User: What surface does this minibinder cover on its target, an OmpR/PhoB-type domain-containing protein from Erwiniaceae?

Target: MLSVEQCEKILDIENIHYGTFFNLDCQMNTLEIPCKKLTISLSETQKRLLICLTQKINNKRDIINIVWYENHQCVRDNNYHQLVFQLRALLQRNQLPTNILITVPYYGLKINEPLLRKIEAEALHHDPAPLASQNNVTDKDNKPSLKQWLLNAIR

Starting binder: MSEAKRRYLLLILNFFEEEGEEALDELGNPENEGEKFGITLYIRELYEIYFEDNPDEKLEEIFERFKASEGNKEEMRKTAKELIRYVKSAL

Here is the predicted structure of the unmutated complex.
């Protein structure tokens, strides 16, 4: 189990550039995705989870110990699963695939790097994909995310 | 049902697909205080949101068994899986 000082050192970082796909601003708690021209606000625990994953700290137990290092005695596996759910929900409402986060059964969680490279490559080829464009009903992708209802369920 | 509801139900279903048996292991854990937070909440919402627009006697029977299974971790897991499979097949 990591000490409080070790957890603080891991979390004491100002910015993380994860390849070219995203930039994590740990001071402002924002996730910037340049190829999508998107900036997403993060909760403190969401930020800490991304710090872990970008630093290849993928083990569930280690993630829990770092993310909630101040209060780990009151944290259960249920809190971890809730955090993972909430981060996936954040991705979905920002029109990003939820499988950017891959669960490794009985071990933890990791970033889906091949998927990130695919998304970036597609954005570089053509930003709109407005081909015959109107053949796709926009209702699937253009509505606001499932945000209000989900957010109301979270205290 | 609205597209917003459908997407939220799919988010719950995808969560259980990704987290698998580990998430289901948290059902019935007395330290999680049951249905207030986390995994039990997602099972209740999966049922309630789908049922609201799609009343279904079979689905209701499964959920009643899920509620009756409180305190029995294996039965809770079994009925939760039944519920998940049922809604997934209906969407």

Reply: It covers a helical face around target His81, Phe85 and Arg88, plus the neighboring loops carrying Asn78 and Tyr106. All structures and effects described here are computed rather than measured, so real binding may differ.

User: What does Y8R+I39A do to the binder?

Reply: The mutant ranks far lower, so the start remains the running best. Binder Tyr8 in helix 1 lies against target Phe85 and Trp149, and binder Ile39 in helix 3 against target His81. The mutant has no reliable placement, possibly because both hydrophobic side chains are gone.

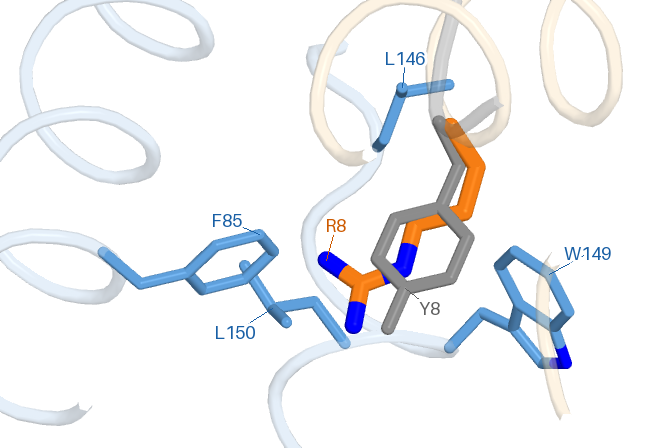
Y8R overlaid on the earlier pose near target Phe85 and Trp149, with the old side chain gray, the new one orange and target residues blue. Each close-up shows one of several predicted models, with close polar atoms joined by dashes; the discussion ignores those that don't recur across predictions.

User: And E22N+A23E?

Reply: The calculation disfavors it, and it is dropped. Binder Glu22 in helix 2 forms a salt bridge with target Lys60, which neutral asparagine cannot do, while binder Ala23 grazes target His81. No clear pose emerges, and either change in charge could be responsible.

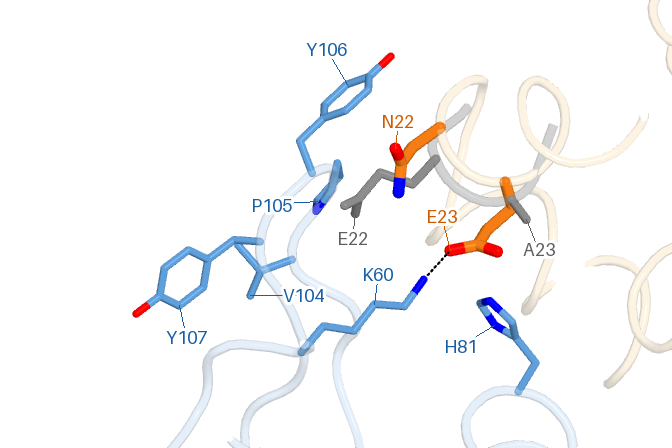
E22N+A23E beside target Lys60, His81 and Tyr106.

User: How does K5Y+E18Q fare?

Reply: It ranks higher and becomes the running best. Binder Glu18 only rests against target Arg88, whereas Gln18 also hydrogen-bonds to it. Binder Lys5 has no stable contact and Tyr5 just brushes target Ser145, so the new hydrogen bond seems the likelier contributor, though the mutations are not separated.

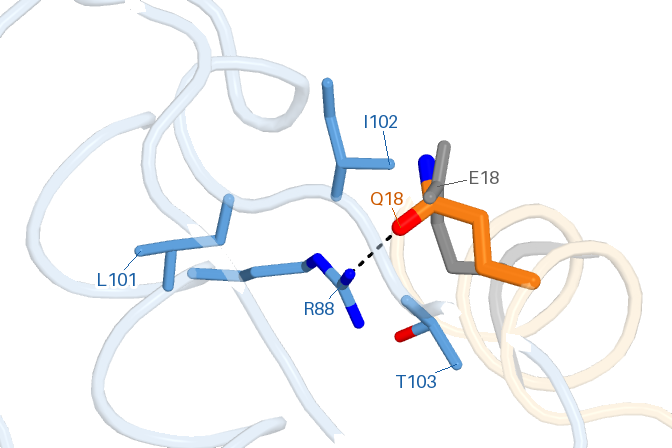
E18Q beside target Arg88 and Thr103.

User: What about F37D+I49D?

Reply: This pair is predicted to diminish binding greatly and is discarded. Binder Phe37 leans on target Gln82, while binder Ile49 has no lasting target contact. The mutant's placement is uncertain. Aspartate is charged and a poor helix former, so it may destabilize binder helix 3.

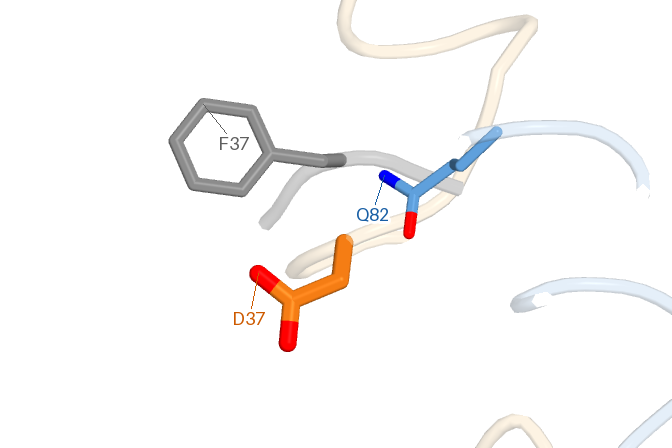
F37D overlaid on the earlier pose, near target Gln82.

User: And Q18T+G38L?

Reply: It ranks far below the running best, which stays. Threonine may be too short to reproduce binder Gln18's hydrogen bond to target Arg88, and leucine may crowd the spot where binder Gly38 skims target Asn78 and Gln82. Without a dependable pose, both remain guesses.

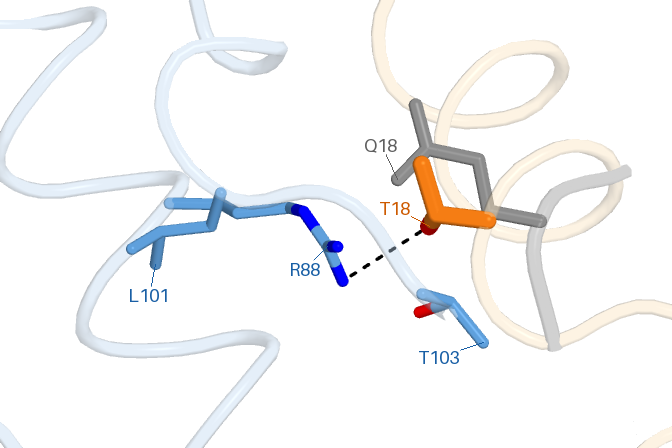
Q18T near target Arg88 and Thr103.

User: What happens with R7K+A23L?

Reply: The calculation favors it, and both mutations carry forward. Binder Leu23 settles against target His81, which alanine hardly reaches, plausibly filling a gap. Binder Lys7 gives up arginine's backbone hydrogen bond to target Gln92. The whole binder also moves, so leucine cannot take sole credit.

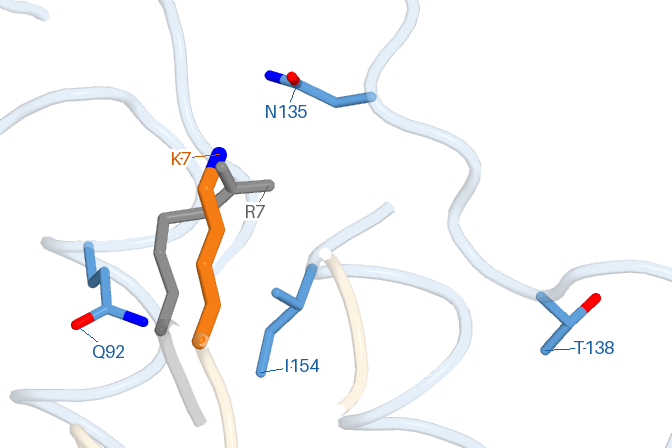
R7K near target Gln92 and Ile154.

User: And L11F+E21D?

Reply: It is predicted to boost binding greatly and becomes the running best. Binder Leu11 sits among target Phe85, Arg88, Ala89 and Gln92; Phe11 keeps those neighbors and extends to Thr98 and Leu150. Binder residue 21 only grazes target Tyr106 either way. The larger ring probably fills this patch better, although it is not tested alone.

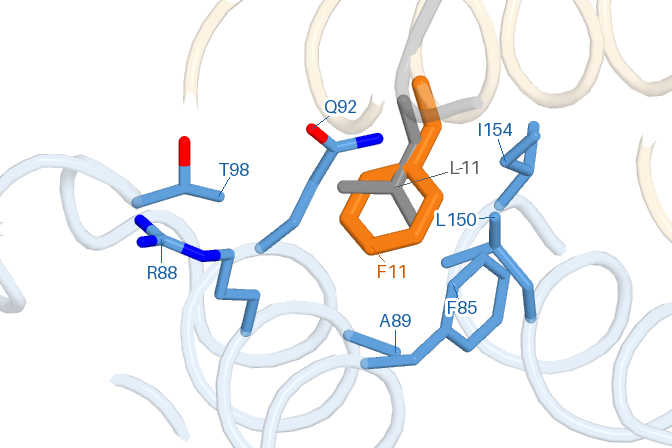
L11F among target Phe85, Arg88, Ala89, Gln92, Thr98 and Leu150.

User: How about Y5K+E35G?

Reply: This mutant ranks higher and takes over as the running best. Restoring binder Lys5 removes contacts that Tyr5 has by now made with target Lys147 and Leu151. Binder Glu35's hydrogen bond to target Asn78 becomes a backbone-to-backbone bond from Gly35, and binder Asn32 and Gly34 gain hydrogen bonds to target Asn78 and Asp77, respectively. Glycine may let the main chains approach more closely.

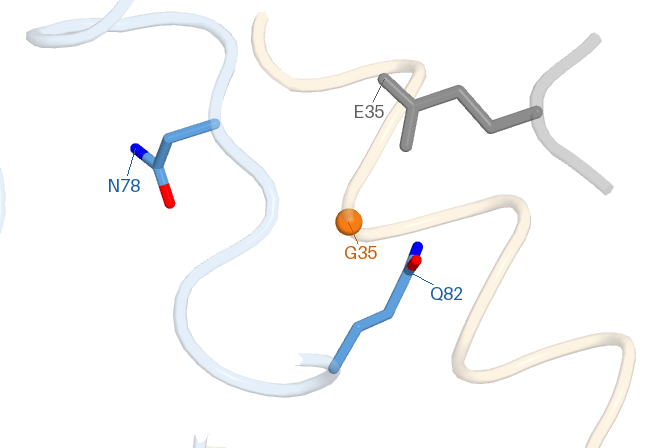
E35G near target Asn78 and Gln82, with the old binder overlaid on the new pose.

User: What does Q18R+E19D do?

Reply: It is strongly disfavored by the calculation and is not kept. Binder Gln18 hydrogen-bonds to target Arg88 and Thr98, while binder Glu19 forms a salt bridge with Arg88 and a hydrogen bond with target Thr103. The mutant has no convincing pose; arginine may repel Arg88, and aspartate may fall short of glutamate's partners.

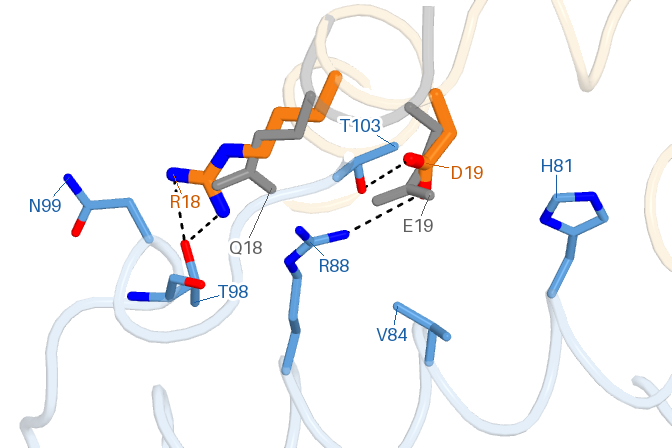
Q18R+E19D near target Arg88, Thr98 and Thr103.

User: And E19Y+E31W?

Reply: It ranks far lower, leaving the running best unchanged. Tyrosine cannot replace binder Glu19's charge pairing with target Arg88, and tryptophan adds bulk where binder Glu31 skims target Arg76 and Asp77. Either could explain why the mutant cannot be placed reliably.

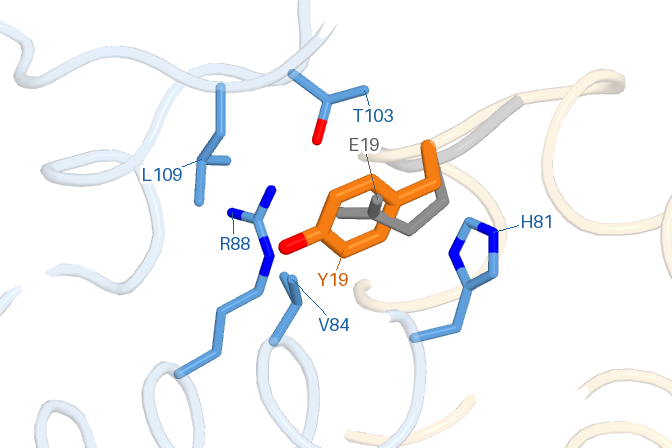
E19Y overlaid on the earlier pose, near target His81, Arg88 and Thr103.

User: What about K7Y+N32Y?

Reply: The pair is predicted to diminish binding sharply and is dropped. Binder Tyr7 keeps lysine's contact with target Gln92 and adds a hydrogen bond. However, binder Tyr32 merely rests on target Asn78, whose backbone Asn32 hydrogen-bonds to. The binder moves, and its Gly34 and Gly35 lose their bonds to that target loop, which probably outweighs the gain.

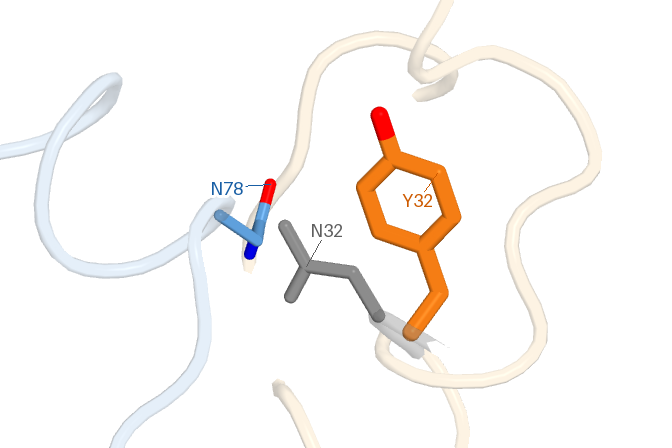
N32Y beside target Asn78, with the old binder overlaid on the new pose.

User: And K7R+L23A?

Reply: This reversal ranks lower, so binder Lys7 and Leu23 stay. Their packing against target Gln92 and His81, respectively, fades to glancing contact, the pose changes, and binder Asn32 loses its hold on the target loop. That supports the earlier pair without showing which member matters more.

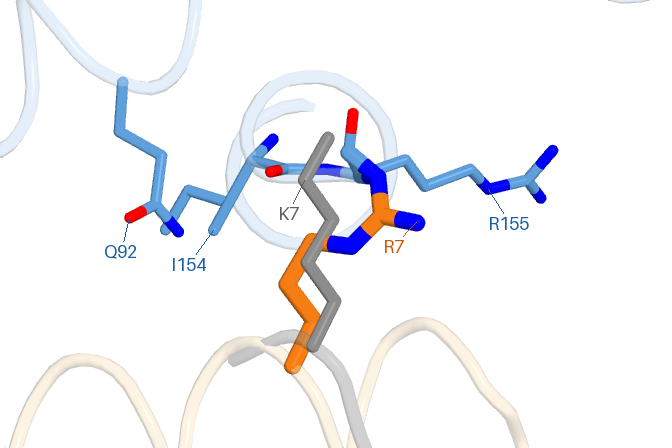
K7R near target Gln92, Ile154 and Arg155.

User: How does D25W+E31W fare?

Reply: The calculation strongly disfavors it, and it is set aside. Binder Trp25 loses aspartate's hydrogen bond to target Tyr106. Binder Trp31 gains a backbone hydrogen bond to target Arg76, but binder Asn32 loses its contacts with target Asp77 and Asn78. The bulky rings may disturb the polar fit at both target loops.

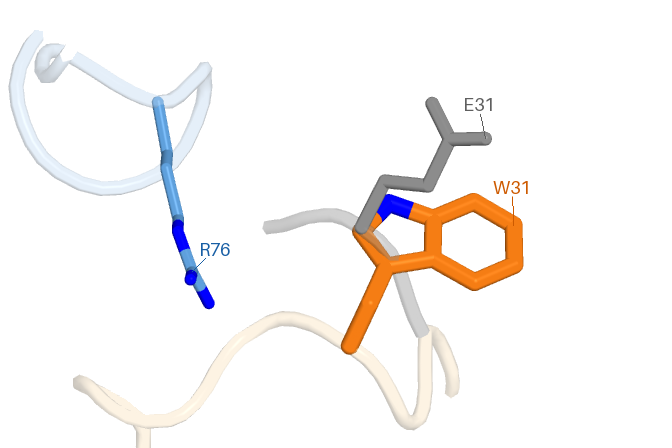
E31W beside target Arg76.

User: What happens with Q18D+E31D?

Reply: It ranks far lower and is not kept. Binder Asp18 trades glutamine's hydrogen bonds to target Arg88 and Thr98 for a salt bridge with Arg88, and binder Asp31 engages target Arg76 more closely. Meanwhile the binder shifts, breaking the bonds from its Asn14 to target Thr98 and its Gly34 to target Asp77. The new charge pairing apparently cannot compensate.

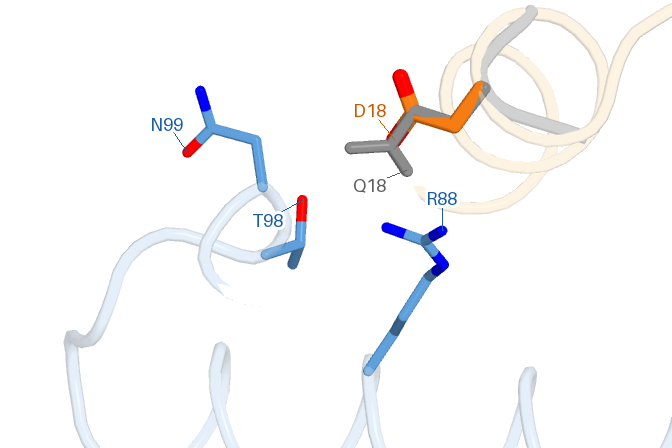
Q18D near target Arg88, Thr98 and Asn99.

User: And G35P+L41I?

Reply: It is predicted to diminish binding, so the running best stands. Binder Pro35 loses glycine's backbone bond to target Asn78, and binder Asn32 and Gly34 lose their loop contacts as the pose changes. Proline's rigid ring and missing amide hydrogen are plausible causes. Binder residue 41 goes from no stable contact to brushing target Arg155.

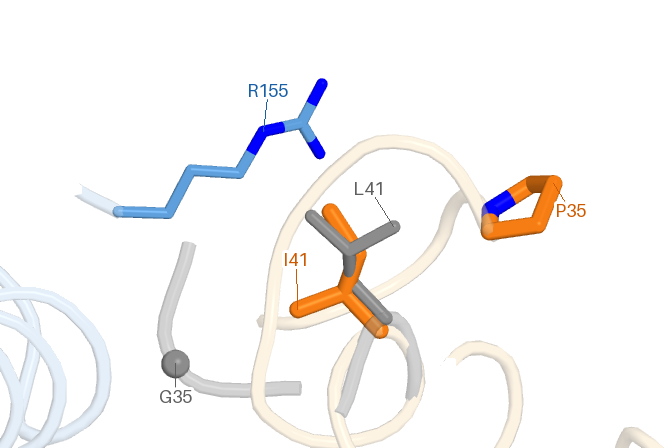
G35P+L41I with target Arg155, the old binder overlaid on the new pose.

User: What about Y42W+I49N?

Reply: The mutant ranks far lower and is discarded. Binder Tyr42 lies against target Phe85, but Trp42 finds no steady partner, and binder Ile12 also leaves Phe85 in the altered pose. Tryptophan may fit poorly. Binder residue 49 has no stable target contact either way, so any effect there may act through the binder's fold.

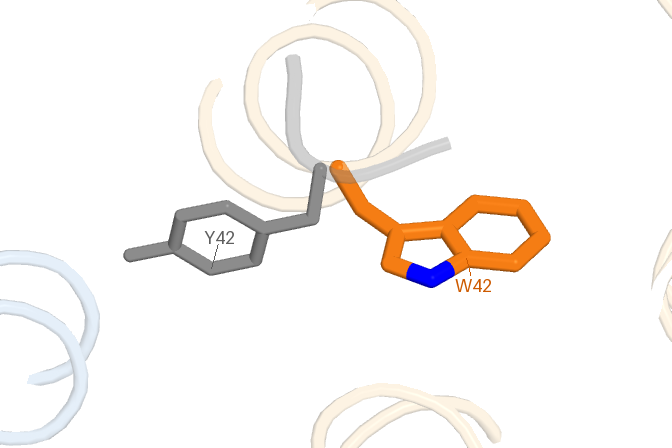
Y42W with the old binder overlaid on the new pose and no target residue close enough to draw.

User: Which design is best overall?

Reply: The one carrying R7K+L11F+E18Q+E21D+A23L+E35G, which ranks far above the start and has a confidently predicted interface.

Final binder: MSEAKRKYLLFILNFFEQEGDELLDELGNPENEGGKFGITLYIRELYEIYFEDNPDEKLEEIFERFKASEGNKEEMRKTAKELIRYVKSAL

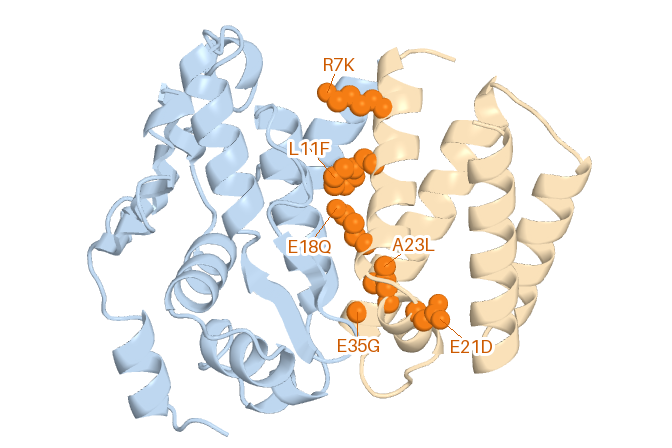
The final complex, with the target pale blue, the binder pale orange and side chains that differ from the start as orange spheres.

User: What does this target want from a binder?

Reply: The predictions favor a hydrophobic cluster around target Phe85, supplied by binder Phe11, Ile12, Phe15 and Tyr42, with binder Leu23 against target His81 and binder Lys7 against target Gln92. Beside target Arg88, they favor polar side chains with enough reach: a neutral glutamine at binder position 18 and an acidic glutamate at 19.

At the edges, they favor binder Glu22 and Asp25 facing target Lys60 and Tyr106, and compact binder Asn32, Gly34 and Gly35 hydrogen-bonding to the target's Asp77 and Asn78 loop.

Because the mutations come in pairs, advice on single positions is an inference. Still, the predictions argue against shortening binder residues 18 or 19, removing the acids at 19, 22 or 25, putting bulky rings at 31 or 32 or proline at 35, enlarging Tyr42, and replacing the hydrophobic residues of helix 3 with polar ones.